User: The target is the Clostridium sporulation protein YqfC: MSRLERNKESKLEKLDIPKDIVLSFPKIEIIGRNEIRIENHKGIIIFDKQEIKLKTKVGVLKILGDNFNLLFMGGETLIIEGDLKSLEYEGGK
The starting minibinder is: SRRRRFLRAVRSIAEELKKAAEEGDEESLRALMSALARPLSNYFNGGSDEAAAAYKSRLESRFSLDEVKAMSVDEFIAAVLRLQ

The two are predicted to dock like this:
Amino acid sequence: MSRLERNKESKLEKLDIPKDIVLSFPKIEIIGRNEIRIENHKGIIIFDKQEIKLKTKVGVLKILGDNFNLLFMGGETLIIEGDLKSLEYEGGK
Amino acid sequence: SRRRRFLRAVRSIAEELKKAAEEGDEESLRALMSALARPLSNYFNGGSDEAAAAYKSRLESRFSLDEVKAMSVDEFIAAVLRLQ
């Protein structure tokens, strides 16, 4: 990691002290409509062809689509391929 | 390779299944068993929906929580691969 990148990371950490709490929140990356990467999940409730439900610190994440295929799961990381239709938190705001 | 990607997916799911079994988390165990169905169908059956449904049913009935807890990851993977 370059010296500039390390300095940038250090400044962000100081400016975002409440961000330690935010960094425990789920991070969701969607690439196109066909790949979903999730970090900091708290477990799987449902994994089906058309539906995935995950526990997170901020609620249950519901992912709807088709042809869901789990490519990798390790630690709190999950990588899924499939045809994404919608993504929502159940019962939350 | 296709085989390597398949086995990596199956192994990662199997490791999480073992953790769920050790924690007594039957909900996660069932969800992870279901998650194995599509990789198996894609690899052995050309992505057939009928094959995936059959794998899901067999996986949900074949392994109890106690059986998964007692197996090594490698033993579990071997047992799963014998379902095809």
């Amino acid at each position: 990691m370059s010296r500039l990148e390390r300095n940038k990371e250090s400044k962000l950490e100081k400016l975002d002290i409440p961000k330690d709490i935010v960094l425990s929140f789920p991070k969701i990356e969607i690439i196109g409509r066909n790949e979903i990467r999730i970090e900091n999940h708290k477990g799987i409730i449902i994994f089906d062809k058309q539906e995935i439900k995950l526990k997170t610190k901020v609620g249950v994440l519901k992912i709807l689509g088709d042809n869901f295929n789990l490519l990798f799961m390790g630690g709190e990381t999950l990588i899924i391929e499939g045809d994404l239709k919608s993504l929502e938190y159940e019962g939350g705001k | 390779s296709r085989r390597r990607r398949f086995l990596r997916a199956v192994r990662s799911i199997a490791e999480e299944l073992k953790k769920a079994a050790e924690e007594g988390d039957e909900e996660s165990l069932r969800a992870l068993m279901s998650a194995l169905a599509r990789p198996l169908s894609n690899y052995f059956n050309g992505g057939s929906d009928e094959a995936a449904a059959a794998y899901k049913s067999r996986l949900e009935s074949r392994f109890s929580l106690d059986e998964v807890k007692a197996m090594s990851v490698d033993e579990f993977i071997a047992a799963v691969l014998r379902l095809q």

Advisor: All structures and changes in binding here are computed, not measured.

User: Binder residue L29, in helix 2, makes no steady target contact. Can I order L29->F without worrying about losing predicted binding?

Advisor: No, binding is predicted to drop. F29 finds no lasting contact either, while binder A9 loses target L71 and binder K56 loses its salt bridge to target D48. The larger ring may disturb how the helices sit. The starting sequence remains the working design.

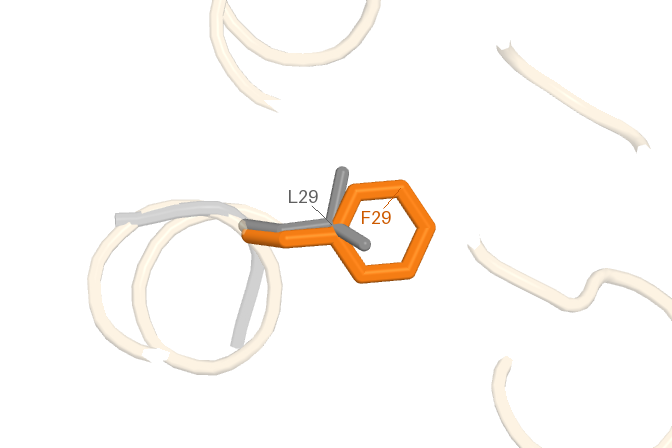
L29->F, with no target residue near enough to draw; close-ups show old side chains gray, new ones orange and target residues blue. Each close-up shows one of several predicted models, with close polar atoms joined by dashes; the text goes by what most predictions agree on, which may be fewer bonds.

User: Binder R38, in helix 2, rests against target N69, near the like-charged K49. How would R38->K change the modelled interaction?

Advisor: It would weaken it greatly, and no reliable complex is predicted. Lysine keeps the charge, so arginine's reach or flat guanidinium group probably matters.

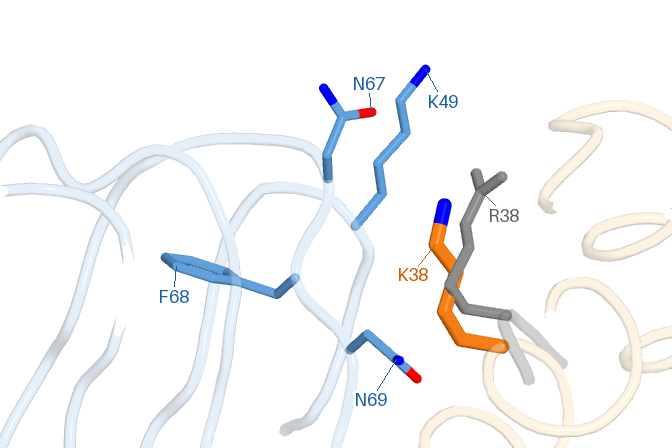
R38->K with target K49, N67, F68 and N69.

User: Binder S28, in helix 2, hydrogen-bonds to the backbone of target I44. Up, down, or flat: predicted binding after S28->L?

Advisor: Sharply down in the prediction, with no trustworthy docking. Leucine cannot make that bond and may be too bulky so near the target's backbone.

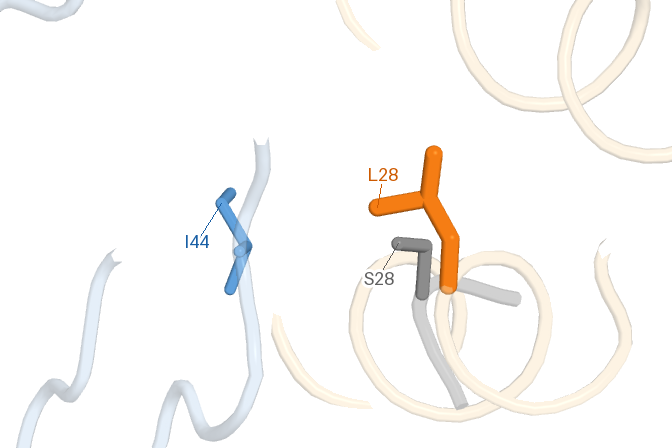
S28->L with target I44.

User: Alanine also gives up that bond. Does the S28->A variant retain less predicted affinity than the working design?

Advisor: No, it is predicted to hold more, and it becomes the working design. A28 only grazes target I44, but binder L32 now meets that residue. Binder A31 loses target I45, and the K56 bridge to target D48 goes. The hydrogen bond appears dispensable, so leucine's problem is probably size.

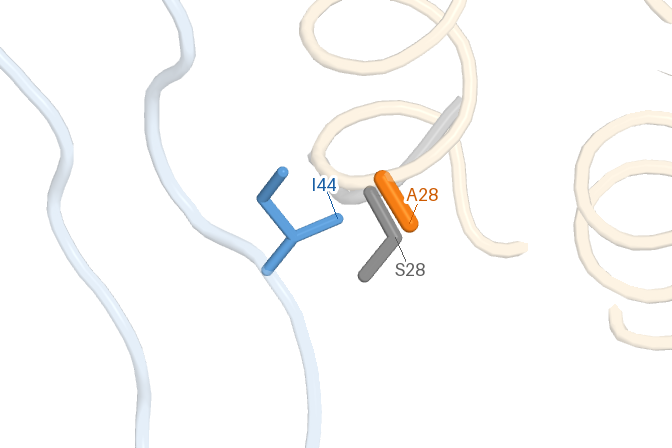
S28->A with target I44.

User: Binder N42, in helix 2, just brushes target N69. Will N42->S let the binder engage more strongly in the model?

Advisor: No, it is predicted to engage far less strongly. S42 has no steady contact, and binder R8 and A9 lose target F72 and L71, though binder D49 settles against target K49. Asparagine may help align the binder, but so light a contact hardly explains the loss.

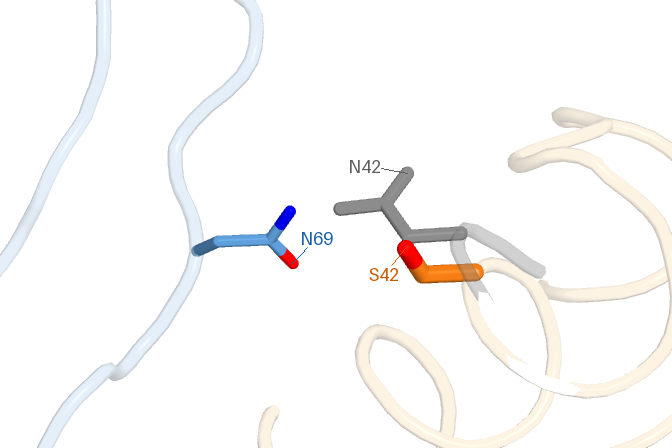
N42->S with target N69.

User: With A28 in place, binder R38 still leans on target N69. Can I order R38->K here without risking predicted binding?

Advisor: No, binding is expected to fall steeply. Again no dependable complex emerges, which supports a need for arginine's shape.

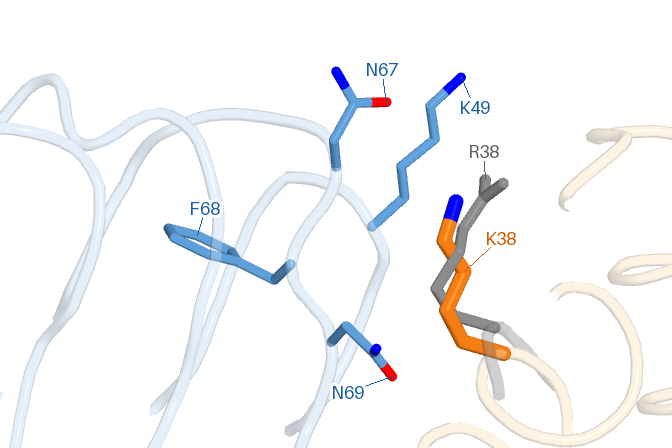
R38->K with target K49, N67, F68 and N69.

User: Binder L32, in helix 2, touches target I44 and M73. How would L32->V change the modelled interaction?

Advisor: It is predicted to weaken it substantially. V32 keeps M73 but loses I44, and binder E27, A31 and A35 lose target I45, I46 and L70, respectively. New polar links, from binder R5 to target E81 and binder N42 to target N69, do not compensate. Valine is probably too short to span this hydrophobic patch.

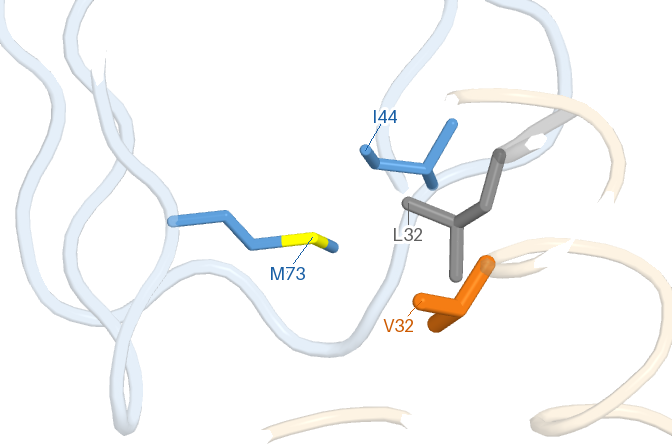
L32->V with target I44 and M73.

User: Binder E16, in helix 1, lies against target M73 and hydrogen-bonds to the G75 backbone. Up, down, or flat: predicted binding after E16->D?

Advisor: Far down, with no convincing bound arrangement predicted. Aspartate has the same charge but is a carbon shorter, probably too short to cover M73 and reach G75.

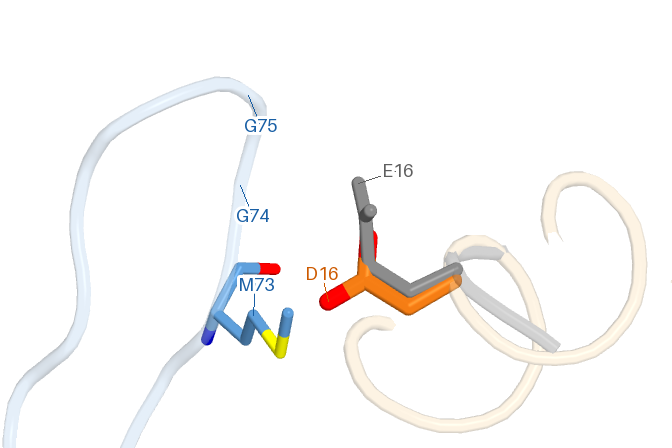
E16->D laid onto the earlier design's pose, with target M73, G74 and G75.

User: Binder I13, in helix 1, sits against target L70. Does the I13->N variant retain less predicted affinity than the working design?

Advisor: Yes, it is predicted to retain much less, and its placement becomes uncertain. A polar amide against leucine would likely shed water without finding hydrogen-bond partners.

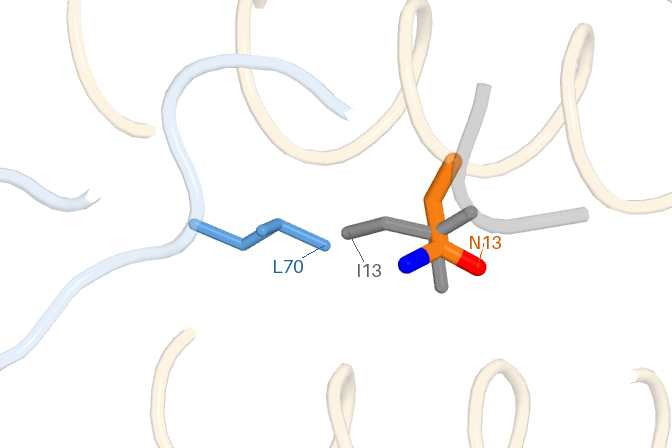
I13->N with target L70.

User: Binder D49, in helix 3, forms a salt bridge with target K49. Will D49->E give stronger predicted engagement?

Advisor: No, it should engage about as strongly in the model. E49 keeps the bridge, presumably because the flexible lysine accommodates either length. The working design keeps D49.

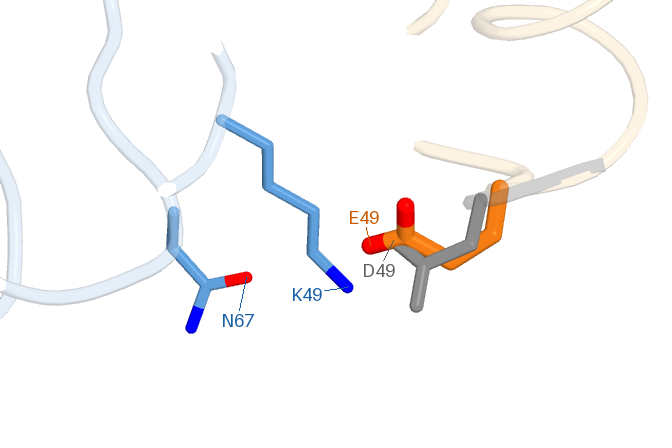
D49->E with target K49 and N67.

User: Binder A35, in helix 2, nestles against target F47 and L70. Can I order A35->K without worrying about predicted binding?

Advisor: No, a large drop is predicted, with no credible complex. A long, charged side chain probably cannot fit where a methyl group meets these hydrophobic residues.

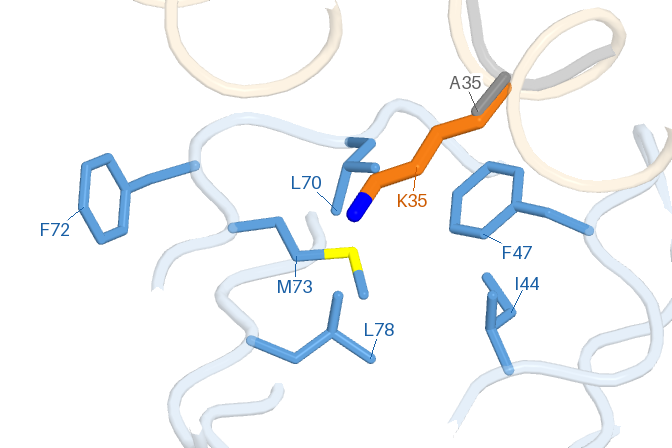
A35->K laid onto the earlier design's pose, with target I44, F47, L70, F72, M73 and L78.

User: Binder A9, in helix 1, contacts target L71. How would A9->L change the modelled interaction?

Advisor: It is predicted to weaken it severely. L9 reaches target L70, L71 and F72, but binder R8 and S12 lose F72, and binder L32 loses target I44. The added bulk seems to prop the helix away, so one residue gains at its neighbours' expense.

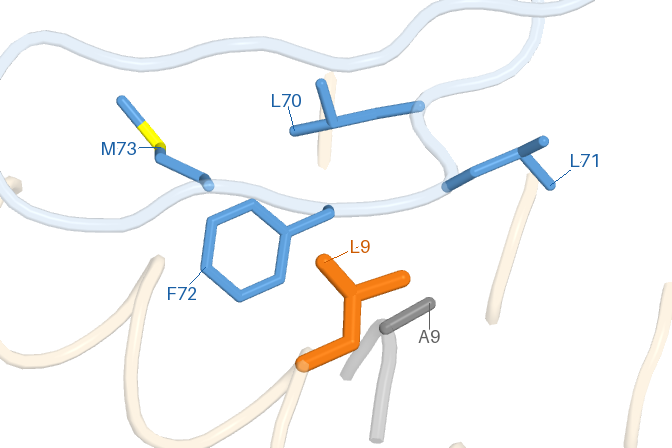
A9->L with target L70, L71, F72 and M73.

User: Binder E27, in helix 2, touches target I45 and forms a salt bridge with target K55. Up, down, or flat: predicted binding after E27->T?

Advisor: Up in the prediction, so T27 joins A28 in the working design. Threonine keeps I45 and gives up the bridge. Its compact, branched side chain may suit isoleucine better, and exposed salt bridges often contribute little.

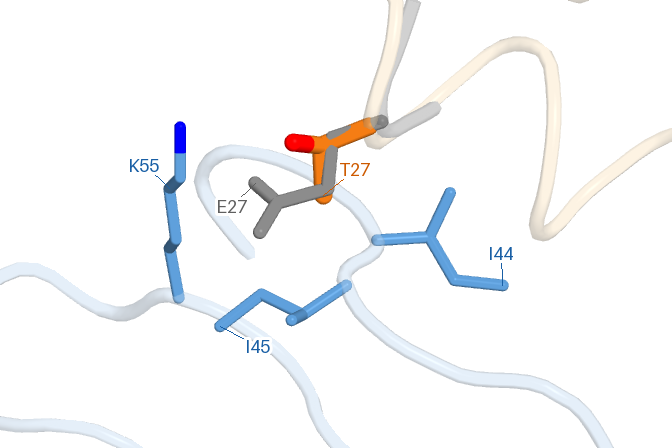
E27->T with target I44, I45 and K55.

User: Binder L17, in helix 1, has no lasting target contact. Does the L17->I variant retain less predicted affinity than the working design?

Advisor: No, it is predicted to hold more, and I17 is carried forward. It also stays off the target, so contacts do not explain the gain. Packing within the binder may change.

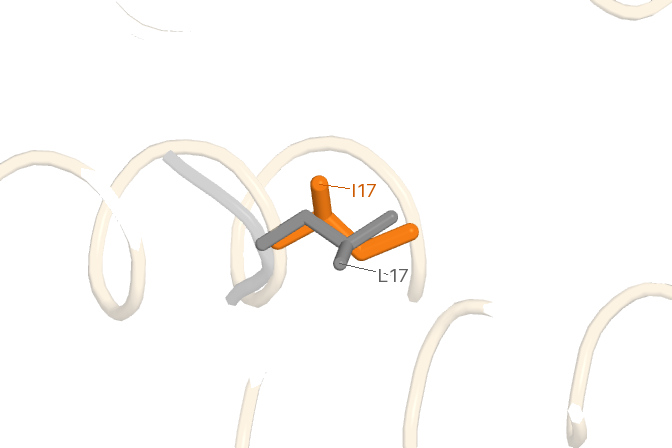
L17->I, with no target residue near enough to draw.

User: Binder N42 still only skims target N69. Will N42->E give stronger predicted engagement?

Advisor: No, weaker engagement is predicted. E42 touches N69 just as lightly, leaving the cause unclear. Since serine also does worse, asparagine's combination of length and neutral amide may suit this spot.

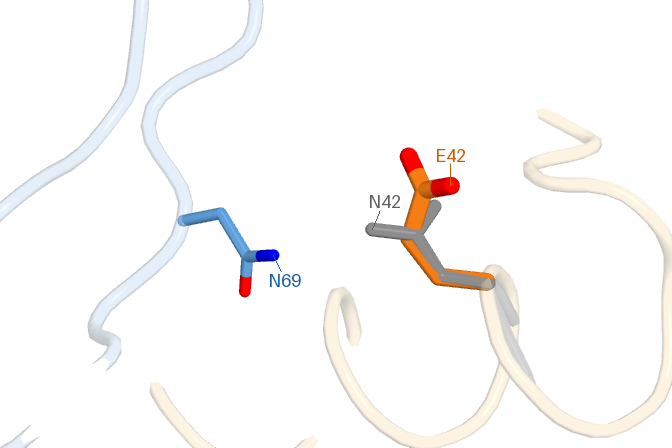
N42->E with target N69.

User: Binder K56, in helix 3, now makes only glancing contact with target D48. Can I order K56->R without losing predicted binding?

Advisor: No, binding is predicted to drop. R56 does form a salt bridge with D48, so the contacts do not account for the loss. An added charge pair is no guarantee.

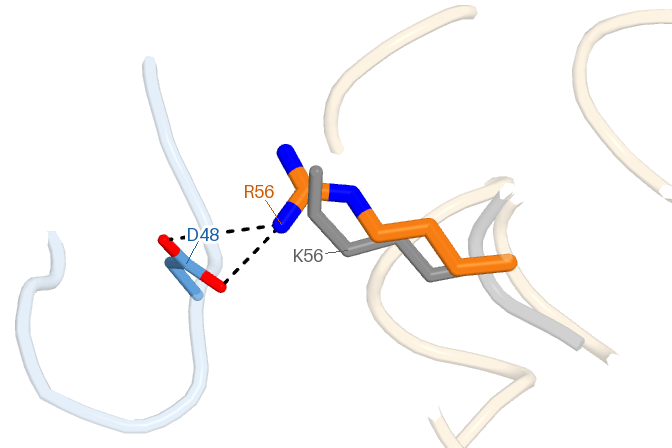
K56->R with target D48.

User: Binder P39, in helix 2, lightly touches target N69 and L70. How would P39->A change the modelled interaction?

Advisor: It likely wouldn't change its predicted strength. A39 grazes only N69. Binder R38 shifts from N69 to the like-charged target K49, while binder N42 gains a hydrogen bond to N69. These changes may cancel, and P39 stays.

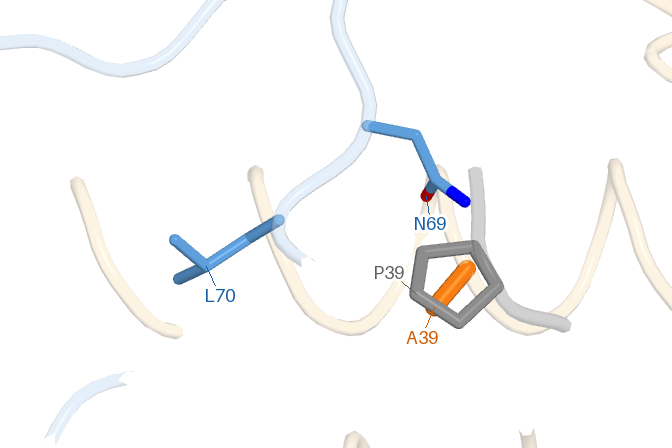
P39->A with target N69 and L70.

User: Which design comes out best, and what does this target want?

Advisor: The best carries S28->A, E27->T and L17->I. It is predicted to bind far better than the start, with a confidently modelled interface: SRRRRFLRAVRSIAEEIKKAAEEGDETALRALMSALARPLSNYFNGGSDEAAAAYKSRLESRFSLDEVKAMSVDEFIAAVLRLQ

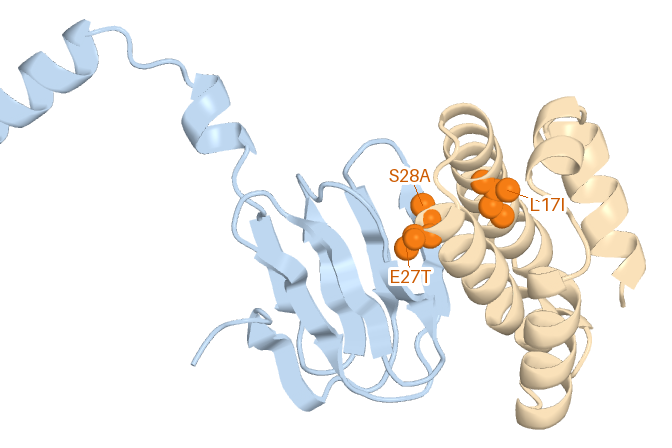
The final complex, with the target pale blue, the binder pale orange and side chains that differ from the start as orange spheres.

The predictions favor a close fit of helices 1 and 2 against the target's hydrophobic residues around I44 to F47 and L70 to M73. On the binder, they favor small alanines at 9, 28 and 35, hydrophobic I13 against target L70, and L32 spanning target I44 and M73. They also favor T27 beside target I45, E16 reaching the target's G75 backbone, R38 and N42 near target N69, and isoleucine at 17, off the interface. Binder S12 and S34 hydrogen-bond to the backbones of target M73 and F47, and binder A31 meets target I44 and I46, though none of these is varied.

The predictions argue against bulk at the small positions or at 29, polar groups at 13 or 35, shorter side chains at 16 or 32, and lysine at 38. Peripheral salt bridges appear to matter less than a snug central fit.